# An antibody Fv interface with an ArpU family regulator

A tryptophan set in a helix stood out at the site examined here, on an ArpU family phage transcriptional regulator from Pediococcus. All structures and binding effects were computational predictions, with no experimental measurement behind them.

Target sequence: MDVMTLPKLNEKATGNQVKDFFRREYPRIARLAGKNPTELKSTNIDDMPRAPQYGNHVEDNVIEFSNNQLEYLRVVNAIKGCSMISQQIILYDLIQGYNVGWVSAALKYSPQRYNDLKKYAMNEFADTYEYWSGEDLHVYF

Starting Fv: VH: QITLKESGPTLVKPTQTLTLTCTVSGFLLTDSGVHWIRQPPGKALEWLGVINPLGDKHYNAAFMSRLTITKDNSKNQVVLTMNNMDPVDTATYYCARTGSYSNALGYWGQGTLVTVSS VL: DIQMTQSPSSLSASVGDRVTITCKASQDILDYLAWYQQKPGKAPKLLIYDADNRYTGVPDRFSGSGYGTDFTFTISSLQPEDIATYFCQQYLSYPETFGQGTKLEIK

Computed backbone of the complex, before any changes:
Amino acid sequence: MDVMTLPKLNEKATGNQVKDFFRREYPRIARLAGKNPTELKSTNIDDMPRAPQYGNHVEDNVIEFSNNQLEYLRVVNAIKGCSMISQQIILYDLIQGYNVGWVSAALKYSPQRYNDLKKYAMNEFADTYEYWSGEDLHVYF
Amino acid sequence: QITLKESGPTLVKPTQTLTLTCTVSGFLLTDSGVHWIRQPPGKALEWLGVINPLGDKHYNAAFMSRLTITKDNSKNQVVLTMNNMDPVDTATYYCARTGSYSNALGYWGQGTLVTVSS
Amino acid sequence: DIQMTQSPSSLSASVGDRVTITCKASQDILDYLAWYQQKPGKAPKLLIYDADNRYTGVPDRFSGSGYGTDFTFTISSLQPEDIATYFCQQYLSYPETFGQGTKLEIK
């Protein structure tokens, strides 16, 4: 395959996969790790332990986590790997379920600007989540 | 399977307080908010309010003075309380939650008709 | 509050016809617009979300388009089971608001 002809990313469809992930998979991942899905907030996310990237051997250098704890912490790692604005959008909109009008007002953006930032945030999360977890949420044309 | 079901009285006298319970199954109230919507006979749907996973509430200003939404996460129940009912409040009352991919309402209860008459 | 104005209020069409319903928002709602089907005595069913995405299990004959204030819902080939009232909803901001509905009947 010619590297110069990489598949074109479908940002809208990728965003839909990220929305589905936070509505269906994330709550289960959190509960299997012994966490309430909504306990993750901007005030505590920086204090969460860091897990190794998916596929790294953990026995030599890190605190042992169960497989379920590793999955949860990799979601946390992926969120923390996004820009600060993207983290706030993921936490308030995708995890807590506040609507665009409320979140955009709280973050002091117009709804139009916020919609662009949200699309960027979801696509940024797809990138960071693939890095940390090996799971690919991207959709291509 | 995700379900929502409204229960409560079907007849209320004017000035009385309506209490309706939405019992949910197939999801946790800590994962998704629950909306209340009503539909007067032959008329448009009216959004009443929402209670979000953390318990934050947003009410339609037209009803805010007499409307309360609460929940009990362990019982899978969301409760709508509306004070000082009037015959114009006669409607089918629904609870609903968002579907996948958006905040559009993908799951609805069957609804319960509440009649307010003296 | 954002008002949703829907037209027509009622319409009658034959099986196989293309049906078009419009919805206009009083303010820019971007693409935060859904379309619902409601049959008599039943709860609404979500058909279209974010203006142009079909919800899970919704047949291909249902589609939506639009952005900003003007939105269109289309049934490409009307089927007998499509007799219902159809309405739009904005969910950009609280309070969420609904159009008054379009009653669709088969000739």

Residues were numbered sequentially along each chain, not by an antibody scheme. Binder residues are labeled VH or VL, and unlabeled residues belong to the target. Each design was made from, and compared with, the baseline, meaning the best design up to that point.

## The CDR-H1 and VL edges

When VH Asp31Tyr was modeled, the stability of the complex was essentially unaffected. The CDR-H1 aspartate had rested on Pro27 and formed a salt bridge with Arg31, whereas tyrosine lay against Arg31 and Pro37. The VH Ser102 backbone also gained a hydrogen bond to Arg23. These contacts may have offset the lost charge pair, and the edit was not kept.

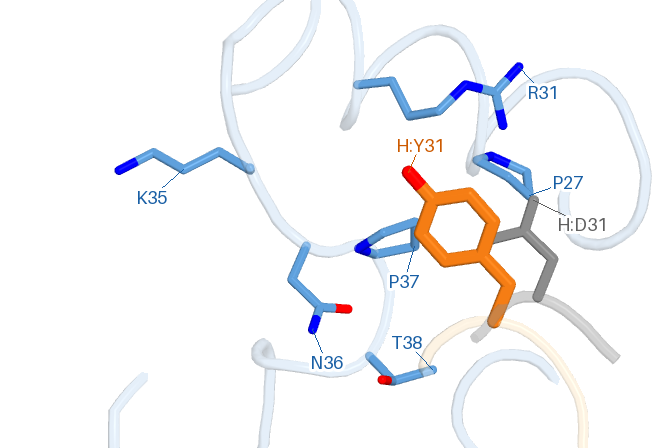
VH Asp31Tyr near Pro27, Arg31 and Pro37, with the old side chain gray, the new one orange and target residues blue. Throughout, dashed lines are the polar contacts of just the one model drawn; some don't hold up in repeat predictions, and the text doesn't count them.

The predicted affinity of VL Tyr32Phe declined from the baseline. This CDR-L1 tyrosine had contacted Val100 and Asn115 and hydrogen-bonded to the latter. The variant could not be placed reliably, but since phenylalanine lacks only the hydroxyl, that bond probably mattered. Tyrosine was retained.

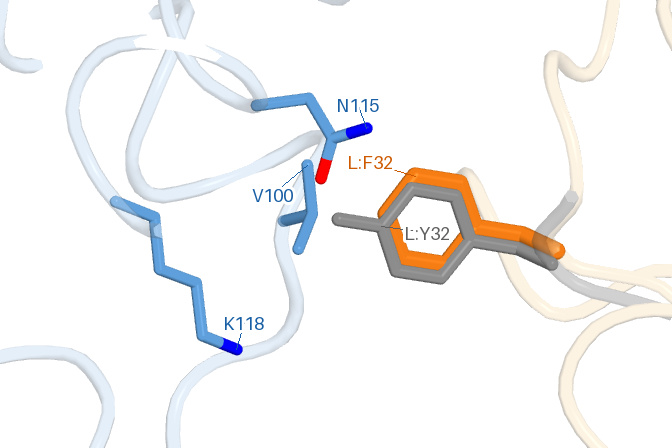
VL Tyr32Phe with Val100, Asn115 and Lys118.

Against the baseline, the VL Asn53Thr variant tied on computed affinity. The CDR-L2 asparagine had only grazed Lys12, while threonine hydrogen-bonded to it. A bond to a flexible lysine may be worth little in competition with water, and the baseline stood.

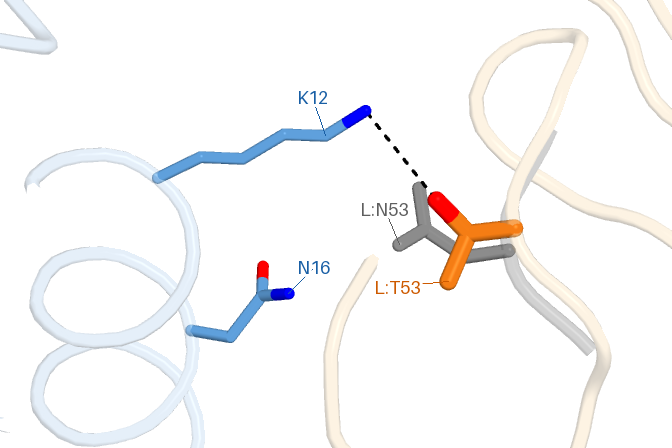
VL Asn53Thr with Lys12 and Asn16.

For VL Leu30Thr, predicted binding persisted about unchanged. In CDR-L1, leucine had covered Pro111 and Gln112, and the smaller threonine reached only Gln112. The bond between the VH Ser102 backbone and Arg23 appeared again. The Pro111 contact seemed dispensable or replaceable, but leucine stayed.

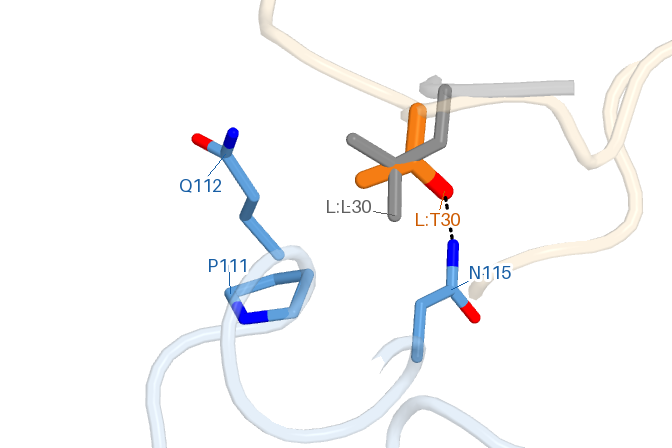
VL Leu30Thr with Pro111, Gln112 and Asn115.

When VL Asp50Arg was modeled, the complex was strongly destabilized. The CDR-L2 aspartate had no persistent target contact, and the variant gave no dependable structure, so contacts did not explain the result. Reversing the charge near Lys19 plausibly introduced repulsion. The edit was discarded.

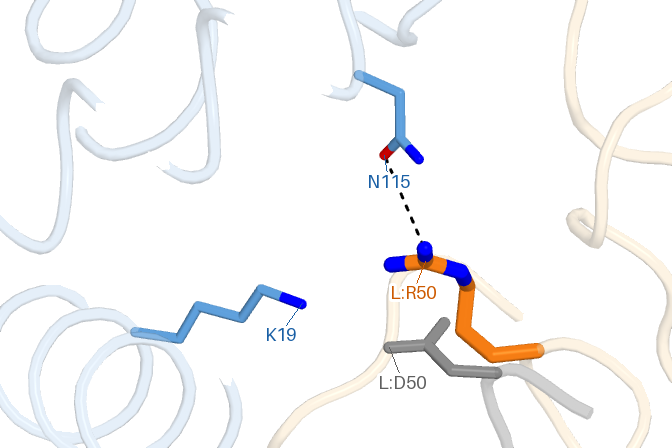
VL Asp50Arg with Lys19 and Asn115.

Computed affinity for VL Asp52Tyr fell below the baseline. This CDR-L2 aspartate also lacked a stable partner, and the placement of tyrosine was uncertain, leaving the cause unresolved. The bulky ring may have been hard to accommodate, and it was not adopted.

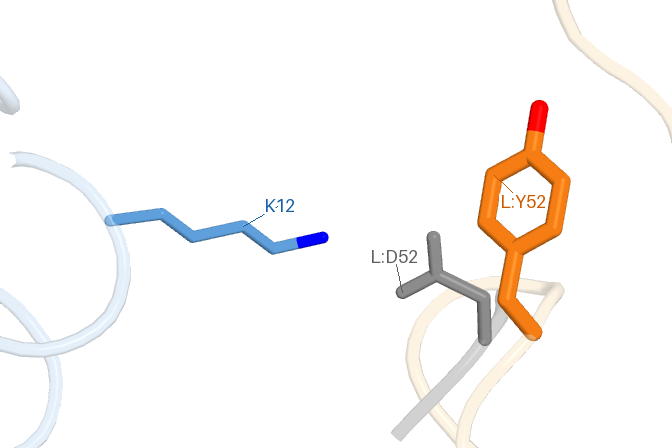
VL Asp52Tyr with Lys12.

## CDR-H3 and the neighboring VL framework

The VH Tyr101His variant drew level with the baseline on predicted affinity. Like tyrosine, histidine sat against Asn16 and Asp20 and kept a backbone hydrogen bond to Lys19. It added a hydrogen bond to the Asn16 backbone, perhaps only repaying the cost of taking a polar ring out of water. Tyrosine remained.

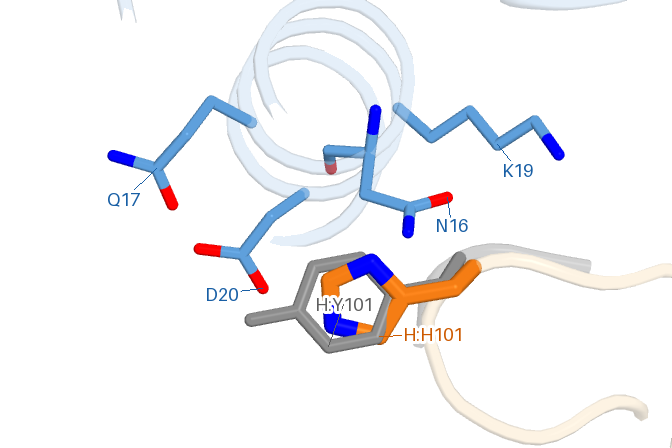
VH Tyr101His with Asn16, Lys19 and Asp20.

With VH Ser100Gly, modeled binding held near the baseline. Serine and glycine alike only brushed Arg23, suggesting that the serine side chain contributed little. Elsewhere, the VH Thr30 backbone bonded to Thr38 and VH Asp31 met Pro37, while VH Tyr101 lost its backbone bond to Lys19. The edit was set aside.

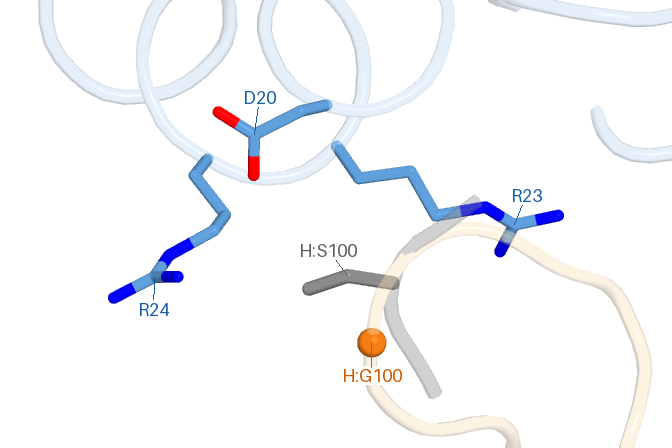
VH Ser100Gly with Asp20, Arg23 and Arg24.

When VH Ser100Tyr was modeled, the complex was stabilized. Where serine had scarcely reached Arg23, tyrosine packed against both Arg23 and Arg24. An aromatic ring can lie along an arginine's aliphatic stem or flat guanidinium group, which would explain a gain that glycine could not supply. The VH Ser102 backbone bonded to Arg23 and the VH Tyr101 bond to Lys19 was lost, but each change had also occurred in neutral designs. This design became the baseline.

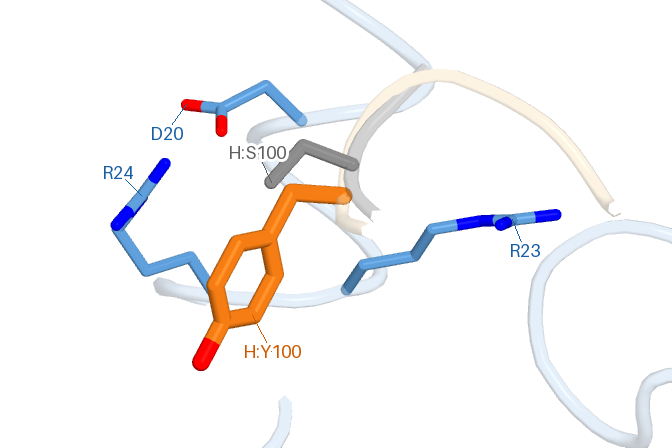
VH Ser100Tyr with Asp20, Arg23 and Arg24.

The predicted affinity of VL Tyr49Lys dropped steeply from the new baseline. The framework tyrosine had made no lasting target contact, and no trustworthy pose emerged with lysine. The ring may have supported neighboring loops, or added positive charge may have suited this lysine-bearing helix poorly, but the contacts established neither. The edit was rejected.

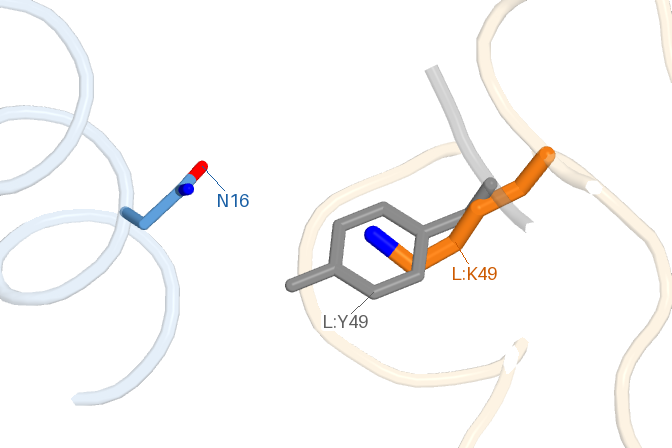
VL Tyr49Lys with Asn16.

## The CDR-H2 and CDR-L2 contacts

Against the baseline, the VH Asn52Leu variant won on predicted affinity by a wide margin. The CDR-H2 asparagine had skimmed Gln96, Gly97 and Tyr98, whereas leucine settled onto Gly97 and Tyr98. VL Tyr94 also gained a hydrogen bond to the Asn99 backbone. Glycine beside an aromatic ring offers a surface that a nonpolar side chain can approach closely, and leucine probably covered it at less desolvation cost than an amide. The edit was carried forward alongside VH Ser100Tyr.

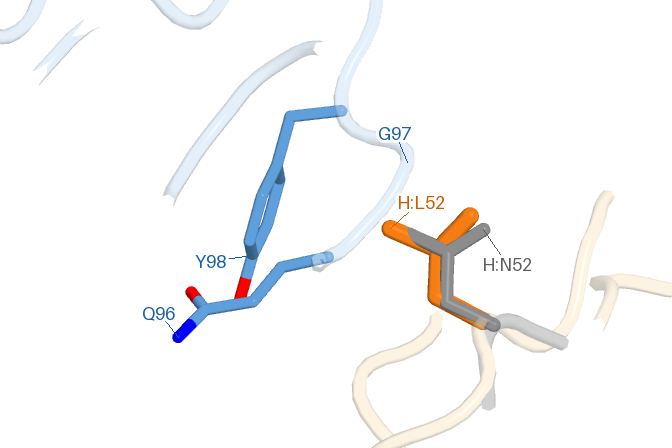
VH Asn52Leu with Gln96, Gly97 and Tyr98.

For VL Asp52Gly, computed binding stayed about the same. In this baseline the aspartate formed a salt bridge with Lys12, which glycine gave up, while VH Pro53 gained contact with Gln96. The charge therefore seemed inessential, suggesting that the earlier penalty at this position came from tyrosine itself. Aspartate was kept.

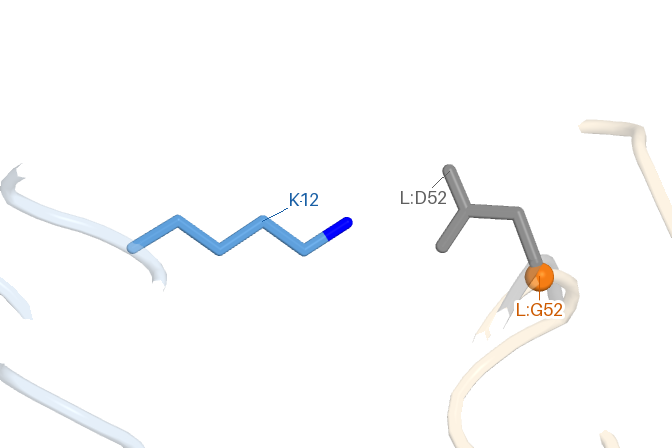
VL Asp52Gly with Lys12.

Modeling VH His58Phe yielded a more stable complex. The CDR-H2 histidine had touched Trp102 alone, while phenylalanine engaged both Tyr98 and Trp102. VH Pro53 also shifted its contact from Thr38 to Gln96. A larger, nonpolar ring likely suited this aromatic patch better than imidazole, and the edit joined the baseline.

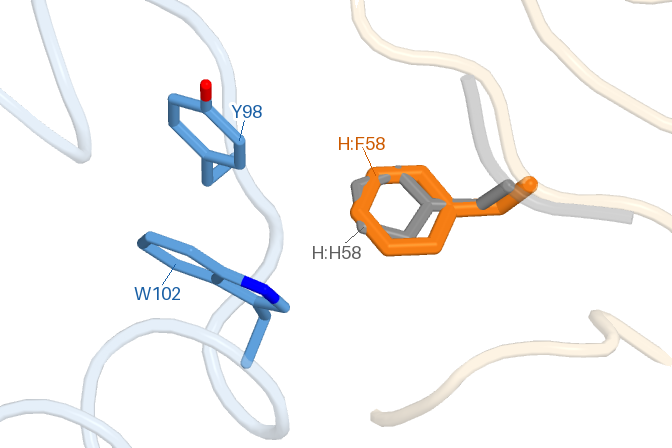
VH His58Phe with Tyr98 and Trp102.

## CDR-H3 and CDR-H1 along the helical face

The predicted affinity of VH Tyr101Phe showed no real departure from the baseline. Phenylalanine preserved the packing against Asn16 and Asp20 but lacked the backbone bond to Lys19, which the baseline had by then regained. Neither that bond nor the hydroxyl appeared important, and the edit was not taken up.

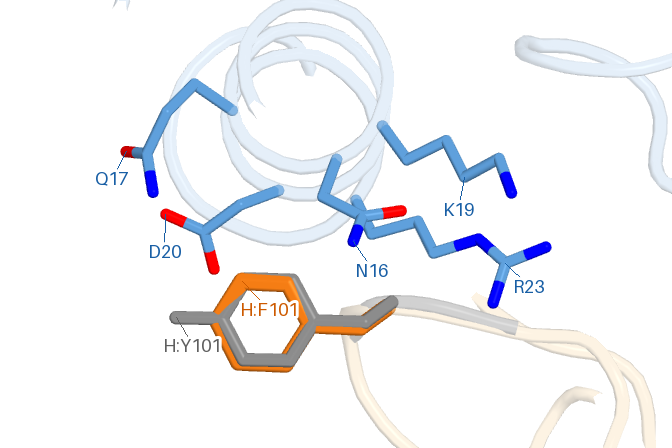
VH Tyr101Phe with Asn16, Lys19 and Asp20.

Against the baseline, the VH Asp31Pro variant tied on modeled affinity. Proline kept the Pro27 contact, added Pro37 and lost the Arg31 salt bridge. Meanwhile VH Leu28 reached Pro27 and VH Pro53 touched Thr38. As with tyrosine here, packing apparently substituted for the charge pair, and the baseline was left as it was.

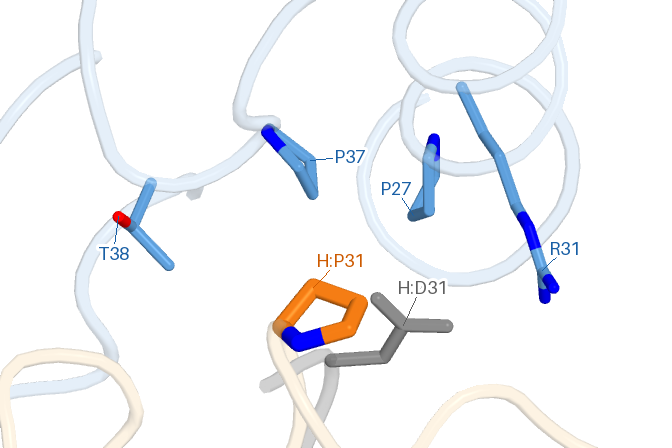
VH Asp31Pro with Pro27, Arg31 and Pro37.

## The interface as a whole

The best design was VH Asn52Leu+His58Phe+Ser100Tyr. It was predicted to bind far better than the starting Fv, with a confidently modeled interface.

Final Fv: VH: QITLKESGPTLVKPTQTLTLTCTVSGFLLTDSGVHWIRQPPGKALEWLGVILPLGDKFYNAAFMSRLTITKDNSKNQVVLTMNNMDPVDTATYYCARTGYYSNALGYWGQGTLVTVSS VL: DIQMTQSPSSLSASVGDRVTITCKASQDILDYLAWYQQKPGKAPKLLIYDADNRYTGVPDRFSGSGYGTDFTFTISSLQPEDIATYFCQQYLSYPETFGQGTKLEIK

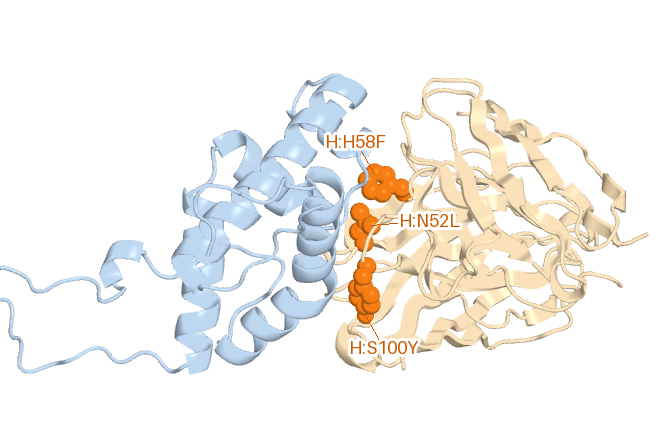
The whole final complex, with the target pale blue, the binder pale orange and side chains that differ from the start as orange spheres.

The predictions favored nonpolar cover over Gly97, Tyr98 and Trp102, supplied by leucine at VH 52 and phenylalanine at VH 58. They also favored tyrosine over a small residue at VH 100, facing Arg23 and Arg24, and a tyrosine at VL 32 able to bond to Asn115. Hydrogen bonds from CDR-H3 to Arg23, VH Asp56 to Tyr98, and CDR-L3 to Asn99 and Gly101 surrounded these positions, although their contributions were not isolated.

VH 31, VH 101, VL 30 and VL 53 tolerated the substitutions tried, and an extra hydrogen bond did not necessarily improve predicted binding. The predictions argued against removing the VL Tyr32 hydroxyl or placing tyrosine at VL 52. Most strongly, they favored keeping tyrosine at VL 49 and aspartate at VL 50, which paired with Lys19 in the final model, and avoiding the basic side chains tried at those positions.